# Mutating a minibinder against RelE

The target was the mRNA-degrading endonuclease RelE, the toxin of the RelBE toxin-antitoxin system, from Pseudonocardiaceae.

Target sequence: MYDITTDGEVEAQIDALPAELLPYLAQLFDVLELVPWNSDPYNEALPGGIMRKLLFGPTGRTAEAIFLIVEDQQRVDILRITWIHGTVNFPV

Starting binder sequence: MSRNEQRIGELIEELGLILPQADIDREKVVREFVEVGEIIVRIMREAGADLEILDELEEALSREDITYDEVVKIYDIFKPLYPELVERSRRRQ

All structures and binding effects here came from model predictions, not from experiments.

## 1. Glu14Lys/Leu17Ile

We began on the binder's first helix, where Glu14 rested against target Met51 and Leu17 against target Leu46. Glu14Lys/Leu17Ile was predicted to be harmful, so the starting design stayed. The mutant could not be placed reliably, leaving no way to separate the charge reversal from the change in branching.

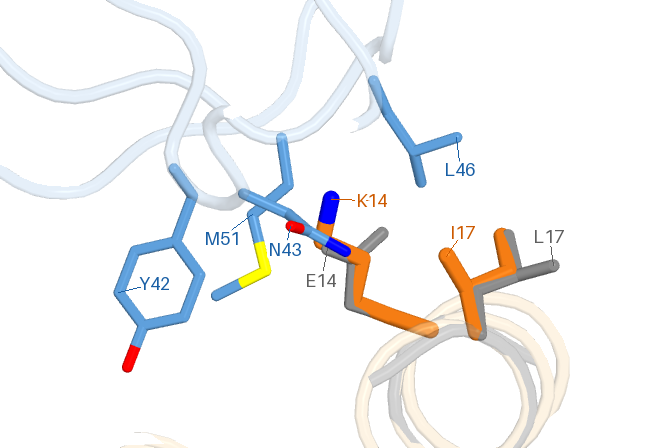
Glu14Lys/Leu17Ile laid onto the earlier pose near target Leu46 and Met51, with old side chains gray, new ones orange and target residues blue. Dashes in these pictures mark polar contacts in a single prediction; a bond that most other predictions lack is treated as absent in the text.

## 2. Leu17Glu/Glu46Arg

This mutant put a charge on binder position 17, beside target Leu46, and reversed that of Glu46, on the second helix near target Asp7 and Glu9. By the model, it was less likely to bind. No trustworthy pose emerged. A carboxylate may have suited leucine poorly, but either mutation could have been responsible.

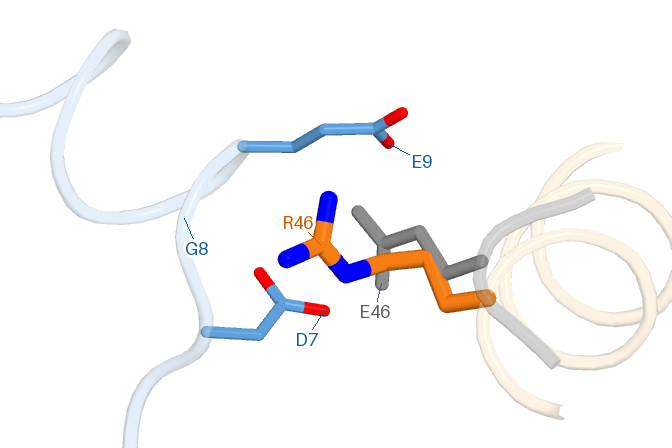
Glu46Arg near target Asp7, Gly8 and Glu9.

## 3. Glu35Trp

On the binder's second helix, Glu35 lay against target Tyr42 and Ile66, hydrogen-bonded to that tyrosine and formed a salt bridge with Arg80, despite the target's Glu64 nearby. Tryptophan here was predicted to be harmful. Its placement was uncertain, but an uncharged indole could not have kept the salt bridge.

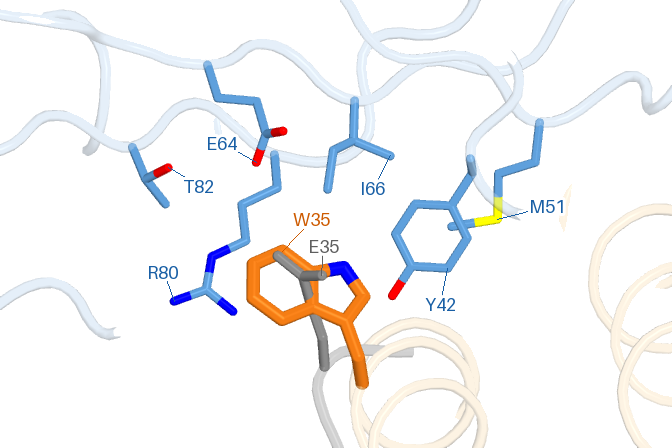
Glu35Trp among target Tyr42, Glu64, Ile66 and Arg80.

## 4. Glu10Tyr

Back on the first helix, binder Glu10 touched target Ile50. Tyrosine made binding far more likely, by the model, and this became the best design so far. The ring reached target Leu68 as well as Ile50, while binder Arg7 also met Leu68 and came near the target's positive Arg75. An aromatic ring probably covered this hydrophobic patch better than a carboxylate could.

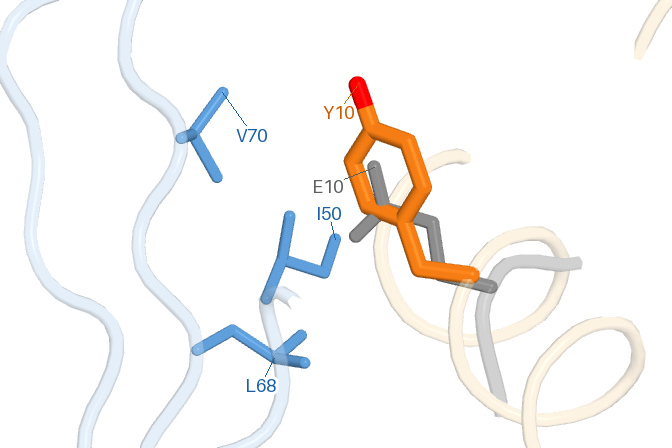
Glu10Tyr with target Ile50, Leu68 and Val70.

## 5. Arg7Ile

One turn away, binder Arg7 hydrogen-bonded to target Thr5, touched Leu68 and formed a salt bridge with Asp77, all close to target Arg75. Isoleucine was predicted to be helpful and was carried forward with Tyr10.

It gave up the polar bonds but still touched target Leu68 and Asp77. Binder Leu11 now reached Leu68 too, and binder Glu32 gained a hydrogen bond to target Asn43. Nonpolar packing and relief from charge repulsion apparently outweighed a salt bridge.

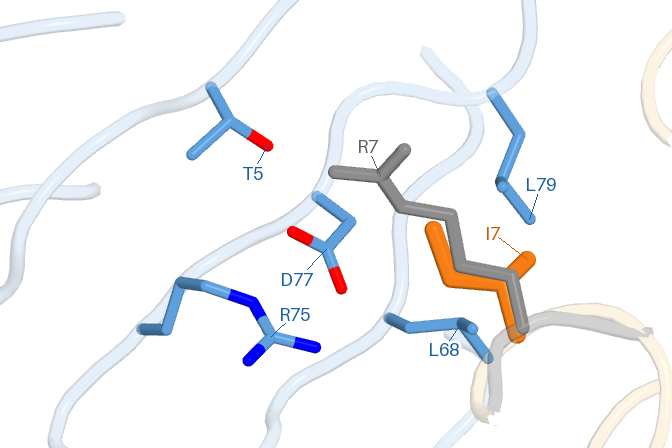
Arg7Ile with target Thr5, Leu68, Arg75 and Asp77.

## 6. Lys28Tyr

Lys28, on the binder's second helix, formed a salt bridge with target Glu44. With tyrosine there, the mutant was less likely to bind than the best design so far, by the model. The ring only grazed target Tyr42 and Glu44, probably a poor trade for the charge pair. Binder Ile18 also left target Tyr42, and binder Glu32 lost its hydrogen bond.

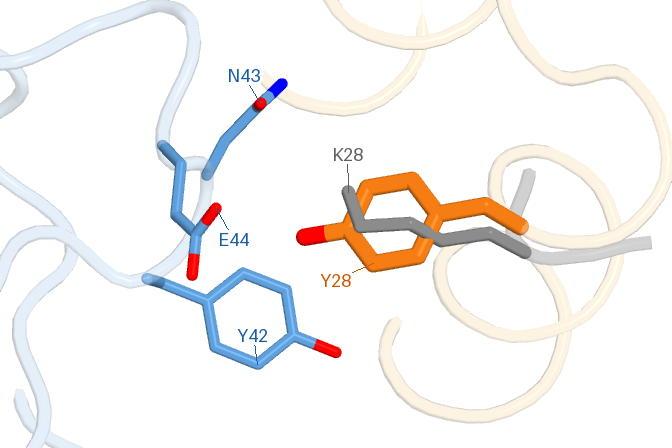
Lys28Tyr beside target Tyr42, Asn43 and Glu44.

## 7. Glu35Lys

Binder Glu35 sat near both the target's negative Glu64 and its positive Arg80. Which mattered more? Switching to lysine was predicted to be very harmful. Lysine kept only the packing against target Tyr42, and binder Ile18 and Glu32 lost the same contacts as in the previous mutant. Pairing with Arg80 and bonding to Tyr42 seemed worth more than avoiding Glu64.

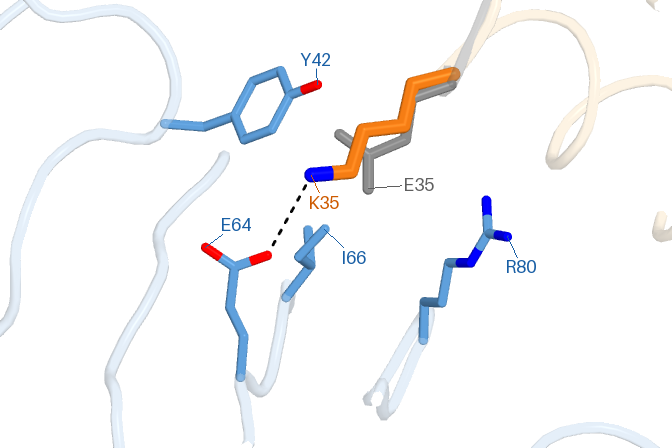
Glu35Lys among target Tyr42, Glu64, Ile66 and Arg80.

## 8. Leu11Phe/Glu32Asp

This pair enlarged binder Leu11, which touched target Met51 and Leu68, and shortened binder Glu32, which touched target Tyr42 and hydrogen-bonded to Asn43. Binding became much less likely, by the model. Without a dependable pose, crowding at position 11 and lost reach at position 32 both remained guesses.

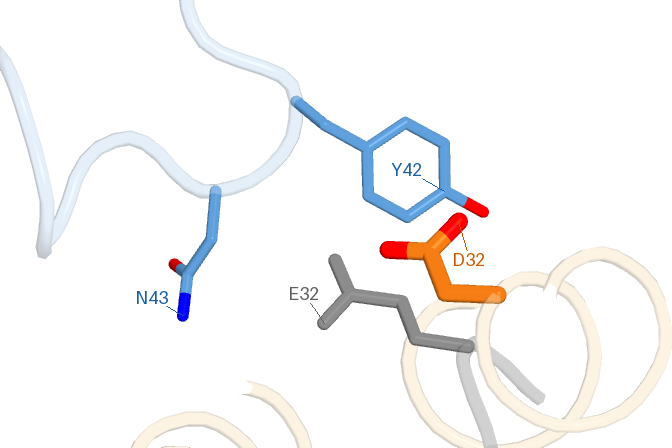
Glu32Asp beside target Tyr42 and Asn43.

## 9. Glu32Phe

Next, binder Glu32 changed alone, bringing phenylalanine to its place beside target Tyr42 and Asn43. The mutation was predicted to be harmful. The ring touched both but could not make the hydrogen bond. On the binder's first helix, Tyr10, Leu11 and Ile18 lost target Leu68, Met51 and Tyr42, respectively, suggesting that the bulk disturbed the wider fit.

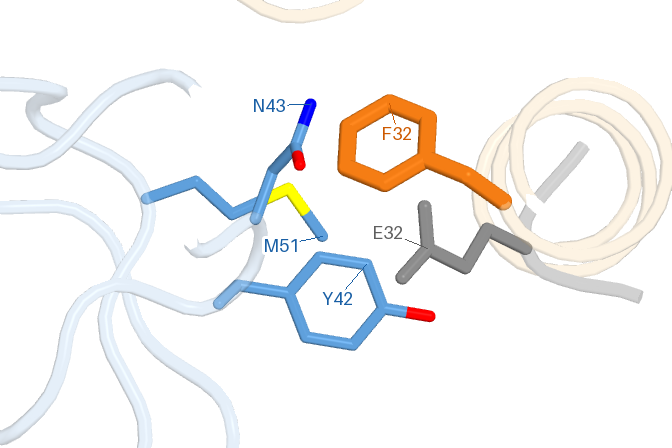
Glu32Phe with target Tyr42, Asn43 and Met51.

## 10. Glu35Tyr

Here tyrosine replaced binder Glu35, the polar partner of target Tyr42 and Arg80. The model made this mutant far less likely to bind. The ring lay against target Tyr42, Ile66 and Arg80 with neither hydrogen bond nor salt bridge, and binder Ile18's packing and Glu32's hydrogen bond disappeared. Simply covering this site was apparently not enough.

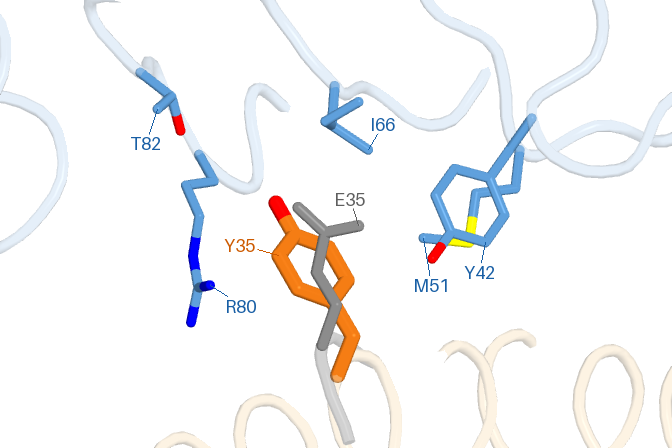
Glu35Tyr among target Tyr42, Ile66 and Arg80.

## 11. Arg3Glu/Gln6Glu

Near the binder's N-terminus, Arg3 hydrogen-bonded to target Thr5, touched Arg75 and paired with Asp77, while binder Gln6 hydrogen-bonded to target Gln73 and Arg75. Turning both into glutamate was predicted to be strongly harmful.

Glu3 formed a salt bridge with target Arg75, but Glu6 found no lasting partner. Binder Ile7 lost target Asp77, and binder Tyr10 lost target Leu68 and Val70. These losses probably outweighed the gains, which included bonds from Tyr10 to the target's Ile50 backbone and from binder Arg42 to target Glu9. Neither mutation could be blamed alone.

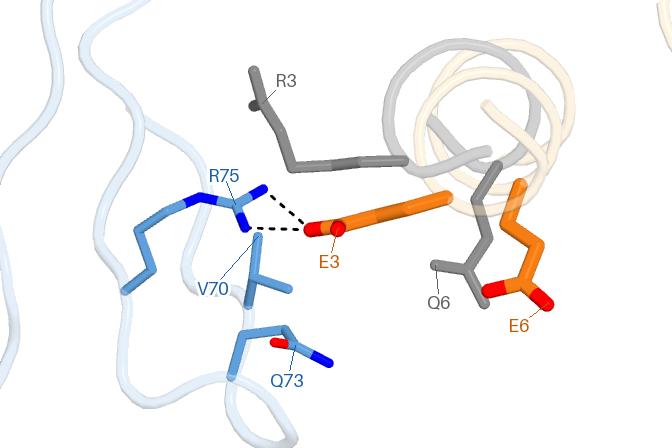
Arg3Glu/Gln6Glu near target Val70, Gln73 and Arg75, with the old binder laid onto the new pose.

## 12. Arg42Asp

On the second helix, binder Arg42 paired with target Asp7, touched Glu9 and hydrogen-bonded to the Leu79 backbone. Aspartate left the binder less likely to bind, by the model. It sat against the target's negative Glu9 and paired with Arg80, while binder Glu35 and Lys28 lost their salt bridges. The new acid may have competed with Glu35 for Arg80.

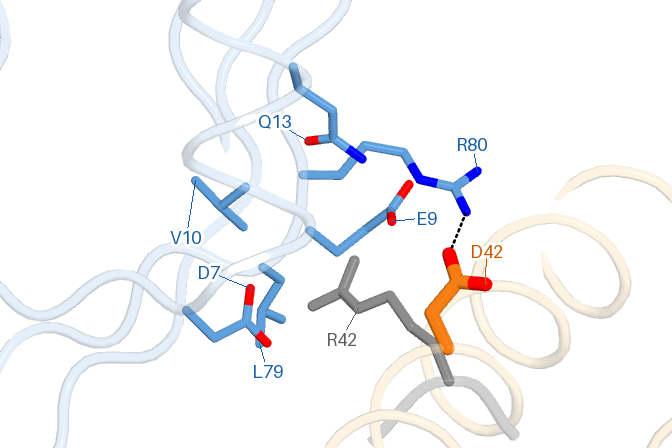
Arg42Asp with target Asp7, Glu9, Leu79 and Arg80.

## 13. Leu17Tyr/Glu46Gln

Binder Leu17 rested on target Leu46, and binder Glu46 lay against the target's similarly charged Asp7. Leu17Tyr/Glu46Gln was predicted to be helpful, and both mutations joined the best design so far.

Tyr17 kept the leucine contact and Gln46 hydrogen-bonded to Asp7, although binder Glu32 lost its bond to target Asn43. Replacing a repelling acid with a hydrogen-bond donor was a plausible reason, but the ring may also have contributed.

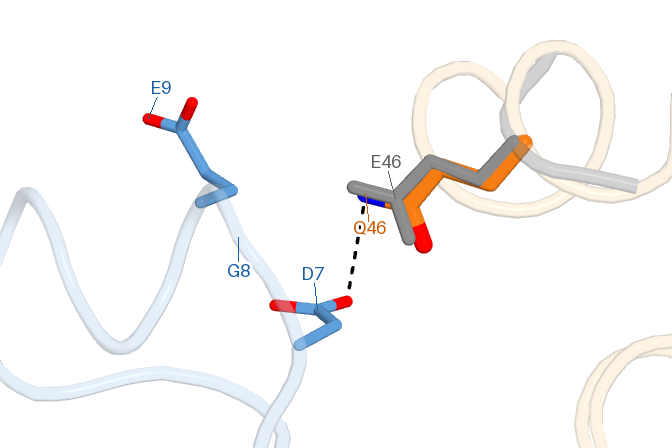
Glu46Gln near target Asp7, Gly8 and Glu9.

## 14. Leu11Val

Binder Leu11 packed against target Met51 and Leu68. Valine, one carbon smaller, was predicted to be very harmful. It lost Met51 and merely brushed target Leu68 and Leu79, while binder Glu35 lost its salt bridge to target Arg80. Valine was probably too short to fill the space.

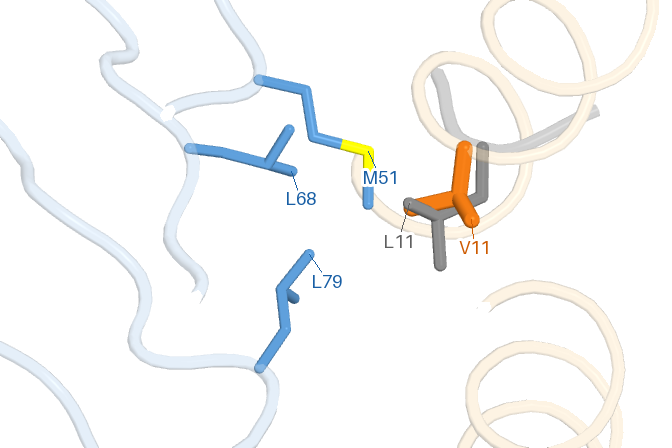
Leu11Val with target Met51, Leu68 and Leu79.

## 15. Tyr10Phe/Glu35His

This mutant removed the hydroxyl from binder Tyr10, which covered target Ile50 and Leu68, and put histidine in place of binder Glu35, which bonded to target Tyr42 and Arg80. By the model, it was much less likely to bind. No reliable pose explained why. Losing the carboxylate fitted the other results at position 35, but the hydroxyl's role stayed unresolved.

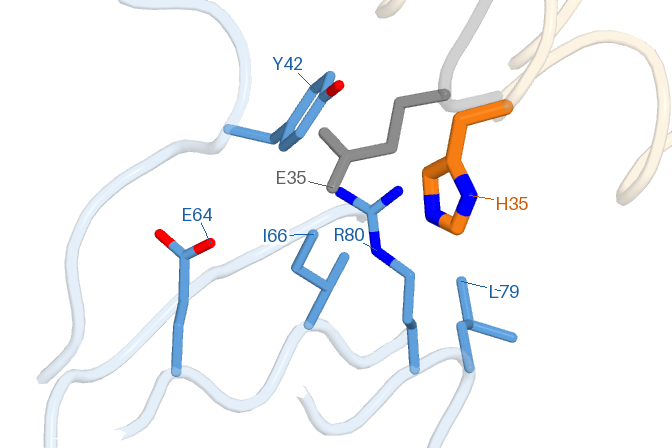
Glu35His among target Tyr42, Glu64, Ile66 and Arg80.

## 16. Glu14Asp

Binder Glu14 leaned on target Met51. Aspartate, with the same charge on a shorter chain, was predicted to be harmful. It still touched Met51, so the contacts gave no explanation, though aspartate generally favors helices less than glutamate does.

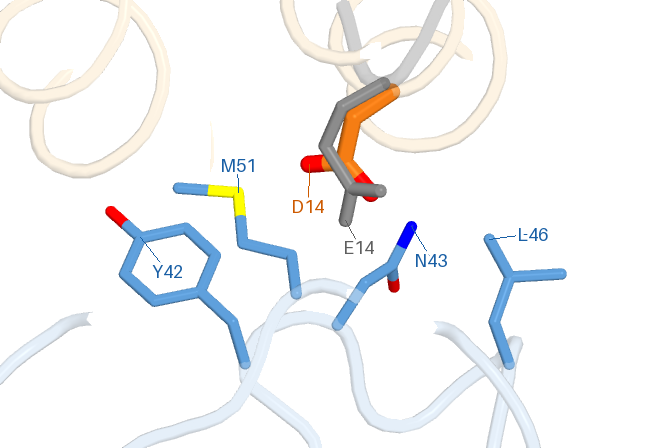
Glu14Asp near target Tyr42, Asn43, Leu46 and Met51.

## What the predictions favored

The best design overall was mutant 13, carrying Arg7Ile/Glu10Tyr/Leu17Tyr/Glu46Gln. By the model, it was far more likely to bind than the start, and its interface was predicted with confidence.

Final binder sequence: MSRNEQIIGYLIEELGYILPQADIDREKVVREFVEVGEIIVRIMRQAGADLEILDELEEALSREDITYDEVVKIYDIFKPLYPELVERSRRRQ

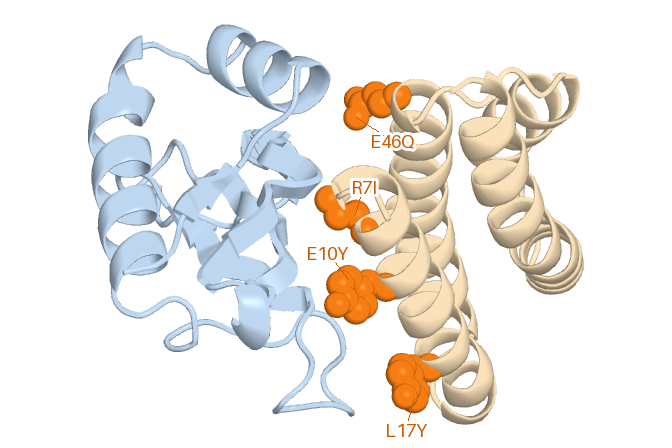
The final complex, with the target pale blue, the binder pale orange and side chains that differ from the start as orange spheres.

So what did this target want? On the binder's first helix, the predictions favored hydrophobic cover for target Ile50, Met51 and Leu68: isoleucine at 7, tyrosine at 10 and leucine at 11. Glutamate was preferred to aspartate at 14.

On the second helix, they favored matched polar partners. Binder Glu35, facing target Tyr42 and Arg80, fared better than every replacement tried. Binder Lys28 suited target Glu44, and binder Arg42 suited the target's acidic edge and Leu79 backbone. Neutral Gln46 and aromatic Tyr17 on the binder were favored as a pair.

The predictions argued against shrinking binder Leu11, placing aromatic rings at 28, 32 or 35, reversing the charge at 35 or 42, and making both 3 and 6 acidic.